The target is the peptidase C83 domain of glutathione gamma-glutamylcysteinyltransferase 3 from Lotus japonicus.

Target sequence: MASAGLYRRVLPSPPAIDFASPEGKKIFVEALGQGTMEGFFKLVSYYQTQSEPAYCGLATLTVVLNALSIDPGRKWKGPWRWFDDSMLDCCEPLEKIKVQGITFGKVACLARCNGAHVEAFRSNESTVSDFRDRVISCCSSEDRHLIVSYHRSGLKQTGEGHFSPIGGYHAERDMVLILDVTRYKYPPHWVPLTLLWDAMNTIDRATGLQRGYMIISKLKR

Starting minibinder sequence: MSLAERVIEKLREIYGKIPGRLLEASEKFLKRLVKRYPDMDFDEVFSEGKEFFLDYGDEFAREEAQ

Every structure and every effect on binding here comes from computation, not from measurement.

What happens with L22V/A25Q in the binder's second helix, where Leu22 has no lasting contact and Ala25 just grazes the target's Cys90, Cys91 and Cys113? The mutant comes out far behind in the prediction. Val22 finds no partner either, Gln25 only brushes Cys90 and Cys91, and the binder shifts. A polar amide may suit these cysteines poorly, though the two swaps cannot be separated.

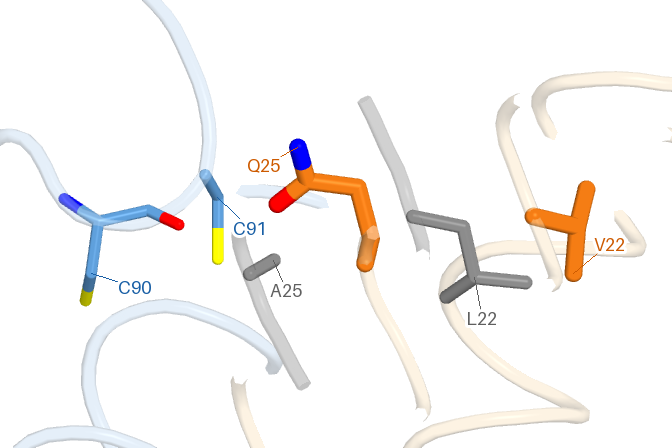
L22V/A25Q near target Cys90 and Cys91, with old side chains in gray, new ones in orange and target residues in blue. Dashes in these pictures mark polar contacts in a single prediction; the text counts only contacts that most of the models share.

What about F60I in the third helix, where the binder's Phe60 rests against target Cys91, Lys106 and Cys109? It is predicted to be highly damaging. The binder can no longer be placed reliably, which suggests that, with its neighbors unchanged, a shorter, branched side chain cannot fill the space the ring leaves.

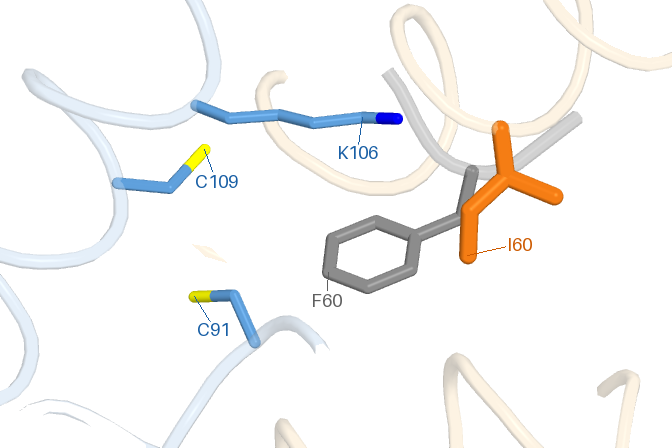
F60I with target Cys91, Lys106 and Cys109.

How does the charge reversal K35E fare, given that binder Lys35 hydrogen-bonds to the backbone of target Gly73? It is predicted to be neutral and is not kept. Glu35 has no regular partner, and the salt bridge from binder Glu51 to target Arg112 also drops out, so neither link seems essential.

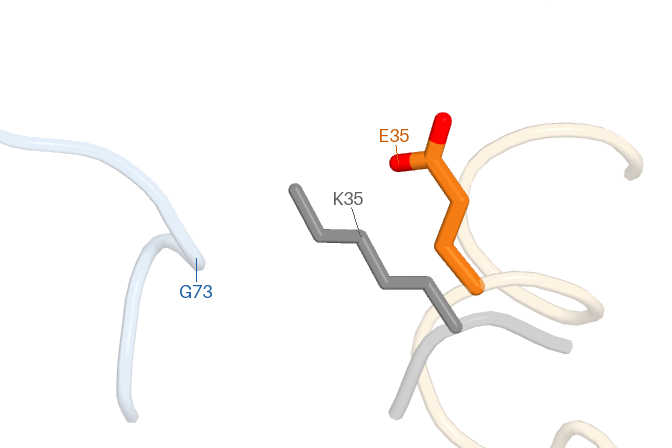
K35E beside target Gly73.

Binder Arg32 pairs with target Asp89, hydrogen-bonds to Asn114, touches Cys113 and lies near the like-charged Arg74, while binder Phe52 covers target Cys109, Arg112 and Cys113. What does R32L/F52I do? It is expected to hurt badly, and no dependable binding position emerges. Losing the polar links, the broad ring or both could be responsible.

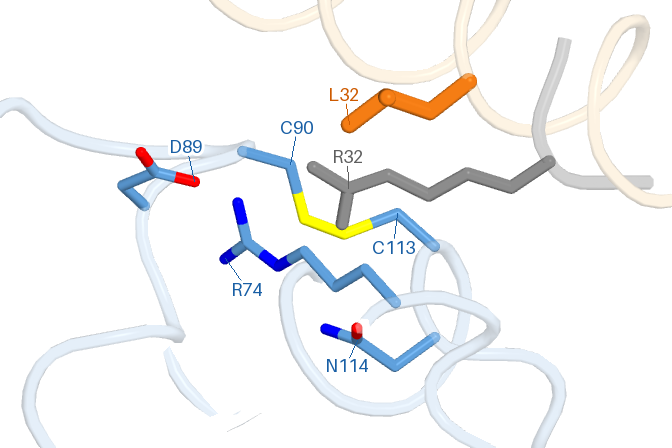
R32L among target Arg74, Asp89, Cys90, Cys113 and Asn114.

Where does Y56M land, replacing a binder ring that lies over target Ala108, Cys109 and Arg112? It is predicted to destabilize the complex severely. The modelled binder has no settled placement, perhaps because a thin, flexible methionine cannot supply the flat surface of tyrosine.

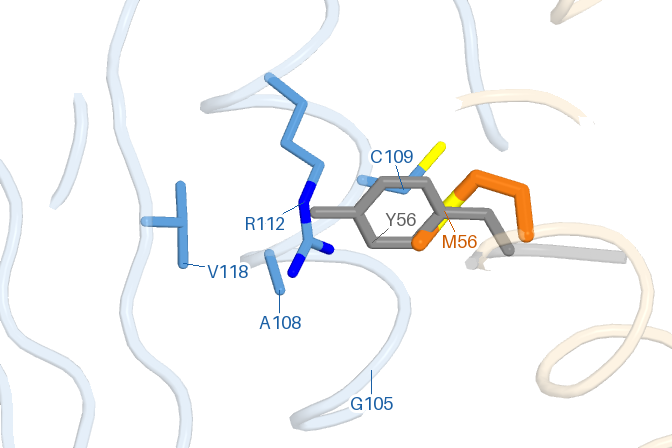
Y56M facing target Ala108, Cys109 and Arg112.

Binder Ala25 skims the target's cysteines, and binder Glu63 forms a salt bridge with target Lys106 near the like-charged Glu92. What follows from A25Y/E63N? The pair is predicted to be strongly deleterious. Tyr25 presses against target Cys90 and Cys91, but the binder moves, and Asn63 gives up the bridge for a faint touch on target Thr207. The bulky ring may displace the helix, or the lost charge may matter.

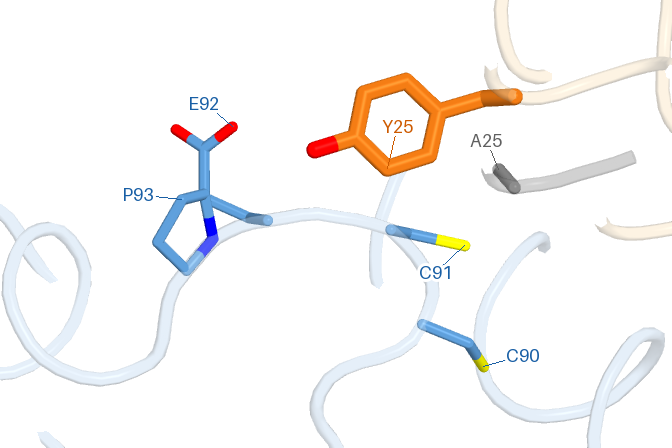
A25Y with target Cys90, Cys91, Glu92 and Pro93.

What of K35T/E51W, which changes the binder lysine bonded to target Gly73 and the binder glutamate paired with target Arg112? This mutant comes out behind in the prediction. Neither new side chain holds on to the target. Since the neutral K35E lost both links too, the contacts do not explain the result well.

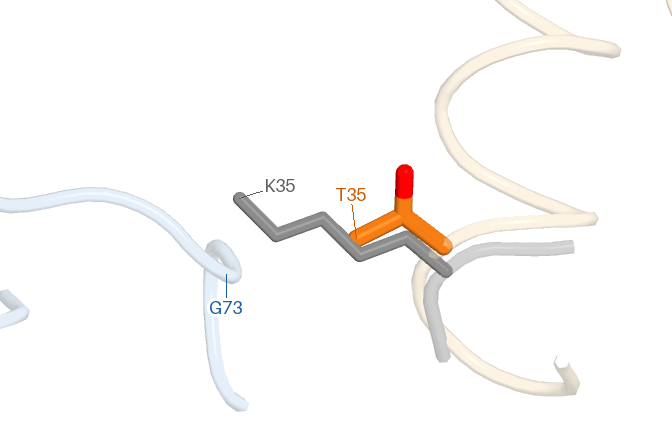
K35T beside target Gly73.

Binder Phe29 leans on target Arg112 and Cys113, so how does the design respond to F29A? The swap is expected to hurt greatly. No trustworthy arrangement of the complex is found. A methyl group probably leaves a hollow where the ring met the cysteine and the arginine's hydrocarbon stem.

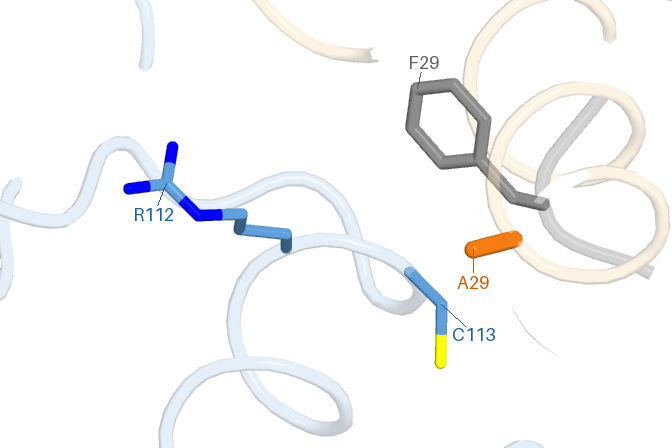
F29A with target Arg112 and Cys113.

What does R21K bring, where binder Arg21 lies against target Pro93? It is predicted to be deleterious. Lys21 loses the proline contact and sits close to the target's positive Lys96. Although the charge is conserved, the swap may trade useful packing for repulsion.

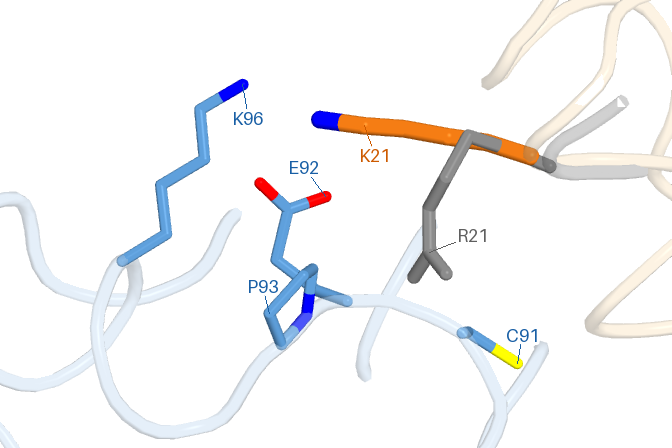
R21K near target Cys91, Glu92, Pro93 and Lys96.

And K28N/Y56W, with binder Lys28 touching target Cys90 and binder Tyr56 spanning target Ala108, Cys109 and Arg112? The prediction puts it far behind. Asn28 adds a hydrogen bond to the Cys90 backbone, but Trp56 keeps only Ala108 and Cys109, and Arg112 loses its salt bridges to binder Glu48 and Glu51. The larger ring may disturb that arginine, though neither swap is tested alone.

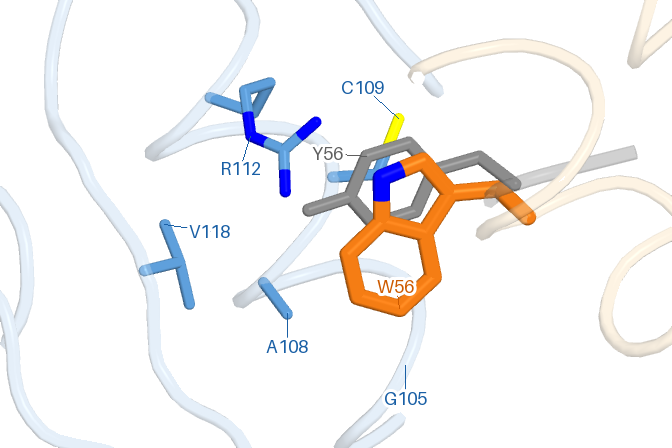
Y56W facing target Gly105, Ala108, Cys109 and Arg112.

What should we expect from D55T, when binder Asp55 has no persistent contact with the target? It is predicted to be beneficial, and this mutant replaces the start as the best design so far. Thr55 has no persistent contact either, and binder Glu51 loses its bridge to target Arg112, so the contacts offer no explanation. Removing a charge beside a largely nonpolar patch is one possibility.

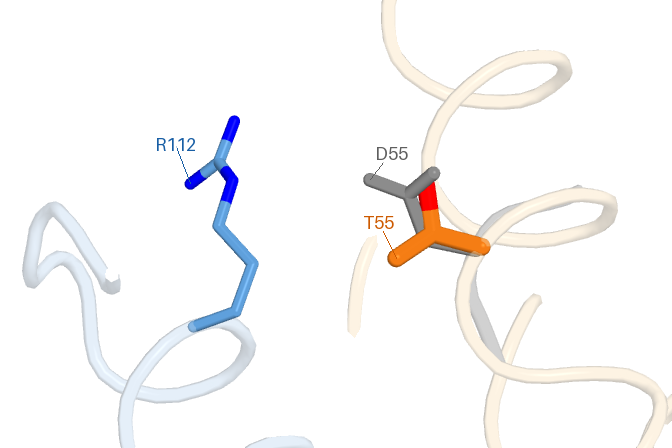
D55T near target Arg112.

With Thr55 carried forward, how does F52Y/D58E do, given that binder Phe52 meets target Cys109, Arg112 and Cys113 and binder Asp58 has no regular partner? It is predicted to be very damaging. Tyr52 keeps the same neighbors and Glu58 stays free. The contacts reveal no cause, but burying a hydroxyl among cysteines could be costly.

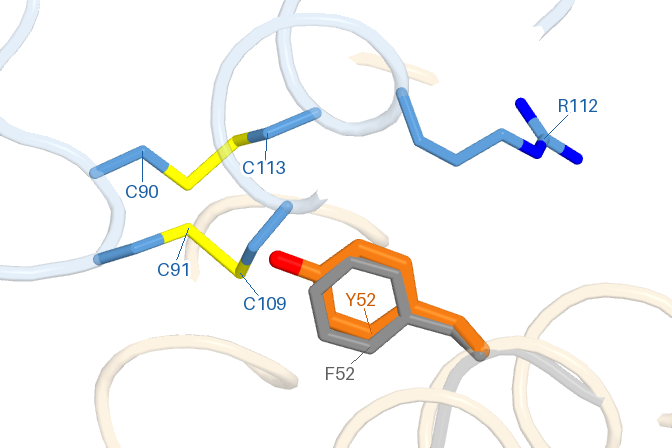
F52Y among target Cys90, Cys91, Cys109, Arg112 and Cys113.

What, then, does D58E do alone at that unengaged binder position? It is predicted to be tolerated, with no real gain, and is not adopted. Glu58 still makes no lasting contact. This points to F52Y as the trouble in the previous mutant, and suggests that position 52 needs a nonpolar ring.

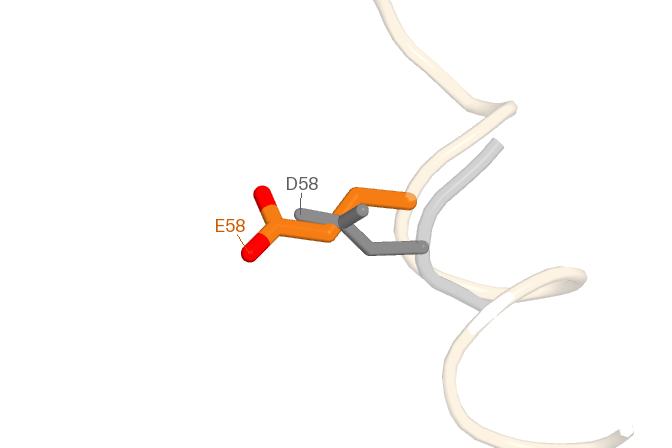
D58E, with no target residue close enough to be drawn.

How about D58E/R62A, where binder Asp58 is free and binder Arg62 lies against target Leu209? This mutant comes out ahead in the prediction, and both swaps join the best design so far. Ala62 nestles against target Thr207 and Leu209, Glu58 now reaches Leu209, and binder Glu59 gains hydrogen bonds to target Thr103 and the Gly105 backbone. As D58E alone was neutral, R62A seems decisive, by itself or together with Glu58, perhaps by letting the helix approach more closely.

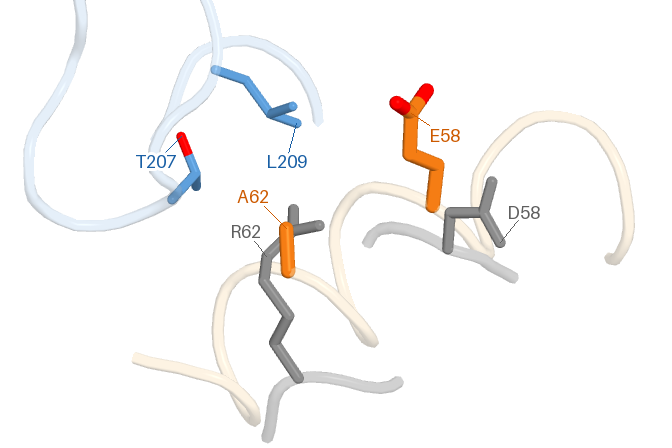
D58E/R62A with target Thr207 and Leu209.

What is the effect of Y37F in the binder's loop, where Tyr37 rests on target Arg221? It is expected to hurt, so tyrosine stays. Phe37 touches both target Leu219 and Arg221, yet binder Glu59 loses its new hydrogen bonds. The hydroxyl may help set how the whole binder sits, though the local contacts do not show how.

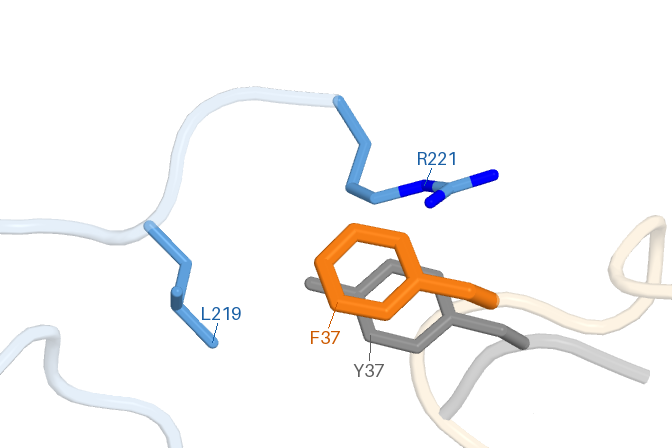
Y37F beside target Leu219 and Arg221.

Binder Ala25 now contacts target Cys91, while binder Phe60 meets target Cys91, Lys106 and Cys109. What comes of A25M/F60V? The pair is predicted to stabilize the complex and is carried into the best design so far. Met25 lies against Cys91, while Val60 has no lasting target contact. Since F60I alone fared so poorly, methionine may be filling room vacated by the ring. Glutamine and tyrosine at 25 were tried with Phe60 still present, which fits that reading, but neither swap here can be credited alone.

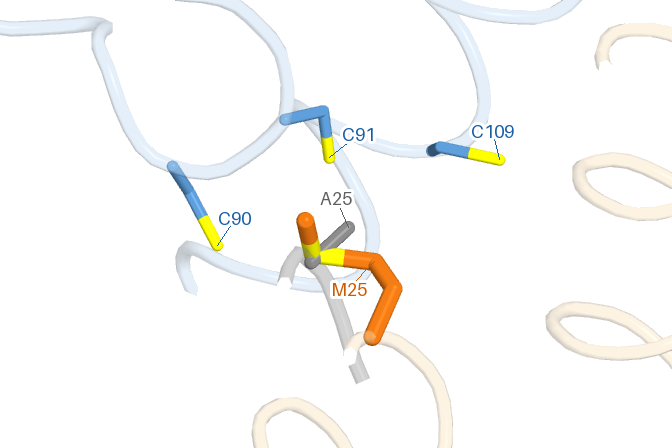
A25M with target Cys90, Cys91 and Cys109.

Where does R32I/M40D lead, now that binder Arg32 touches target Cys90 and Cys113 and hydrogen-bonds to the latter's backbone, and binder Met40 adjoins target Arg221? It is predicted to destabilize the complex and is dropped. Asp40 gains a salt bridge to Arg221, but Ile32 scarcely reaches the cysteines, and binder Arg36, Tyr37 and Asp39 lose hydrogen bonds. Those losses may outweigh the new bridge.

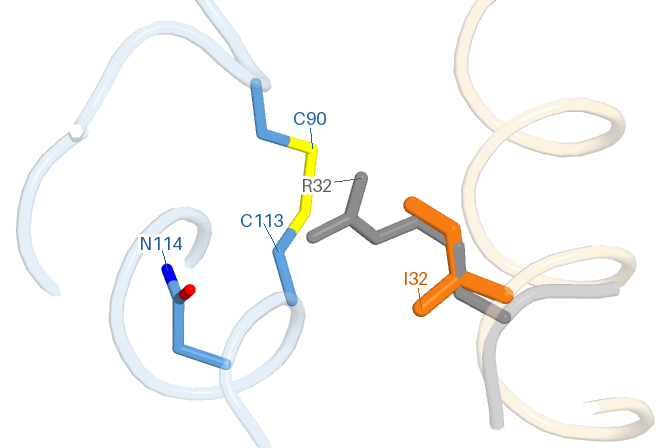
R32I near target Cys90, Cys113 and Asn114.

The best design overall carries A25M/D55T/D58E/F60V/R62A. It comes out far ahead of the start in the prediction, and its interface is modelled with confidence.

Final sequence: MSLAERVIEKLREIYGKIPGRLLEMSEKFLKRLVKRYPDMDFDEVFSEGKEFFLTYGEEVAAEEAQ

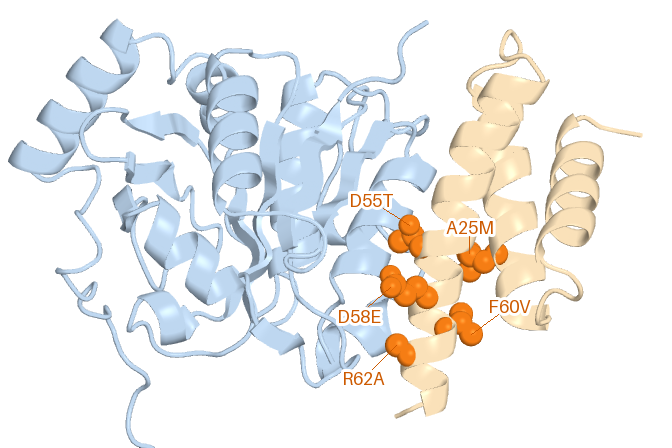
The whole final complex, with the target in pale blue, the binder in pale orange and side chains that differ from the start as orange spheres.

So what does this target want from a binder? The predictions favor an aromatic core of binder Phe29, Phe52 and Tyr56 over the patch formed by target Cys91, Cys109, Arg112 and Cys113. Around that core they favor a flexible, nonpolar methionine at 25 paired with a small valine at 60, an uncharged threonine at 55, and alanine at 62 alongside glutamate at 58, facing target Leu209.

At the rim, the predictions favor keeping binder Arg21, Tyr37 and probably Arg32, although that arginine was replaced only in double mutants. Binder Glu58 and Glu59 pair with target Arg122, and binder Glu63 with target Lys106, so acidic side chains appear to suit that edge. Binder position 35 accepts either charge.

The predictions argue against shrinking the core rings, adding a hydroxyl at 52, removing the one at 37, or trimming Phe60 with no accompanying change. With less certainty, because the swaps came in pairs, they also disfavor tryptophan at 51 or 56, glutamine or tyrosine at 25, and branched nonpolar side chains at 32.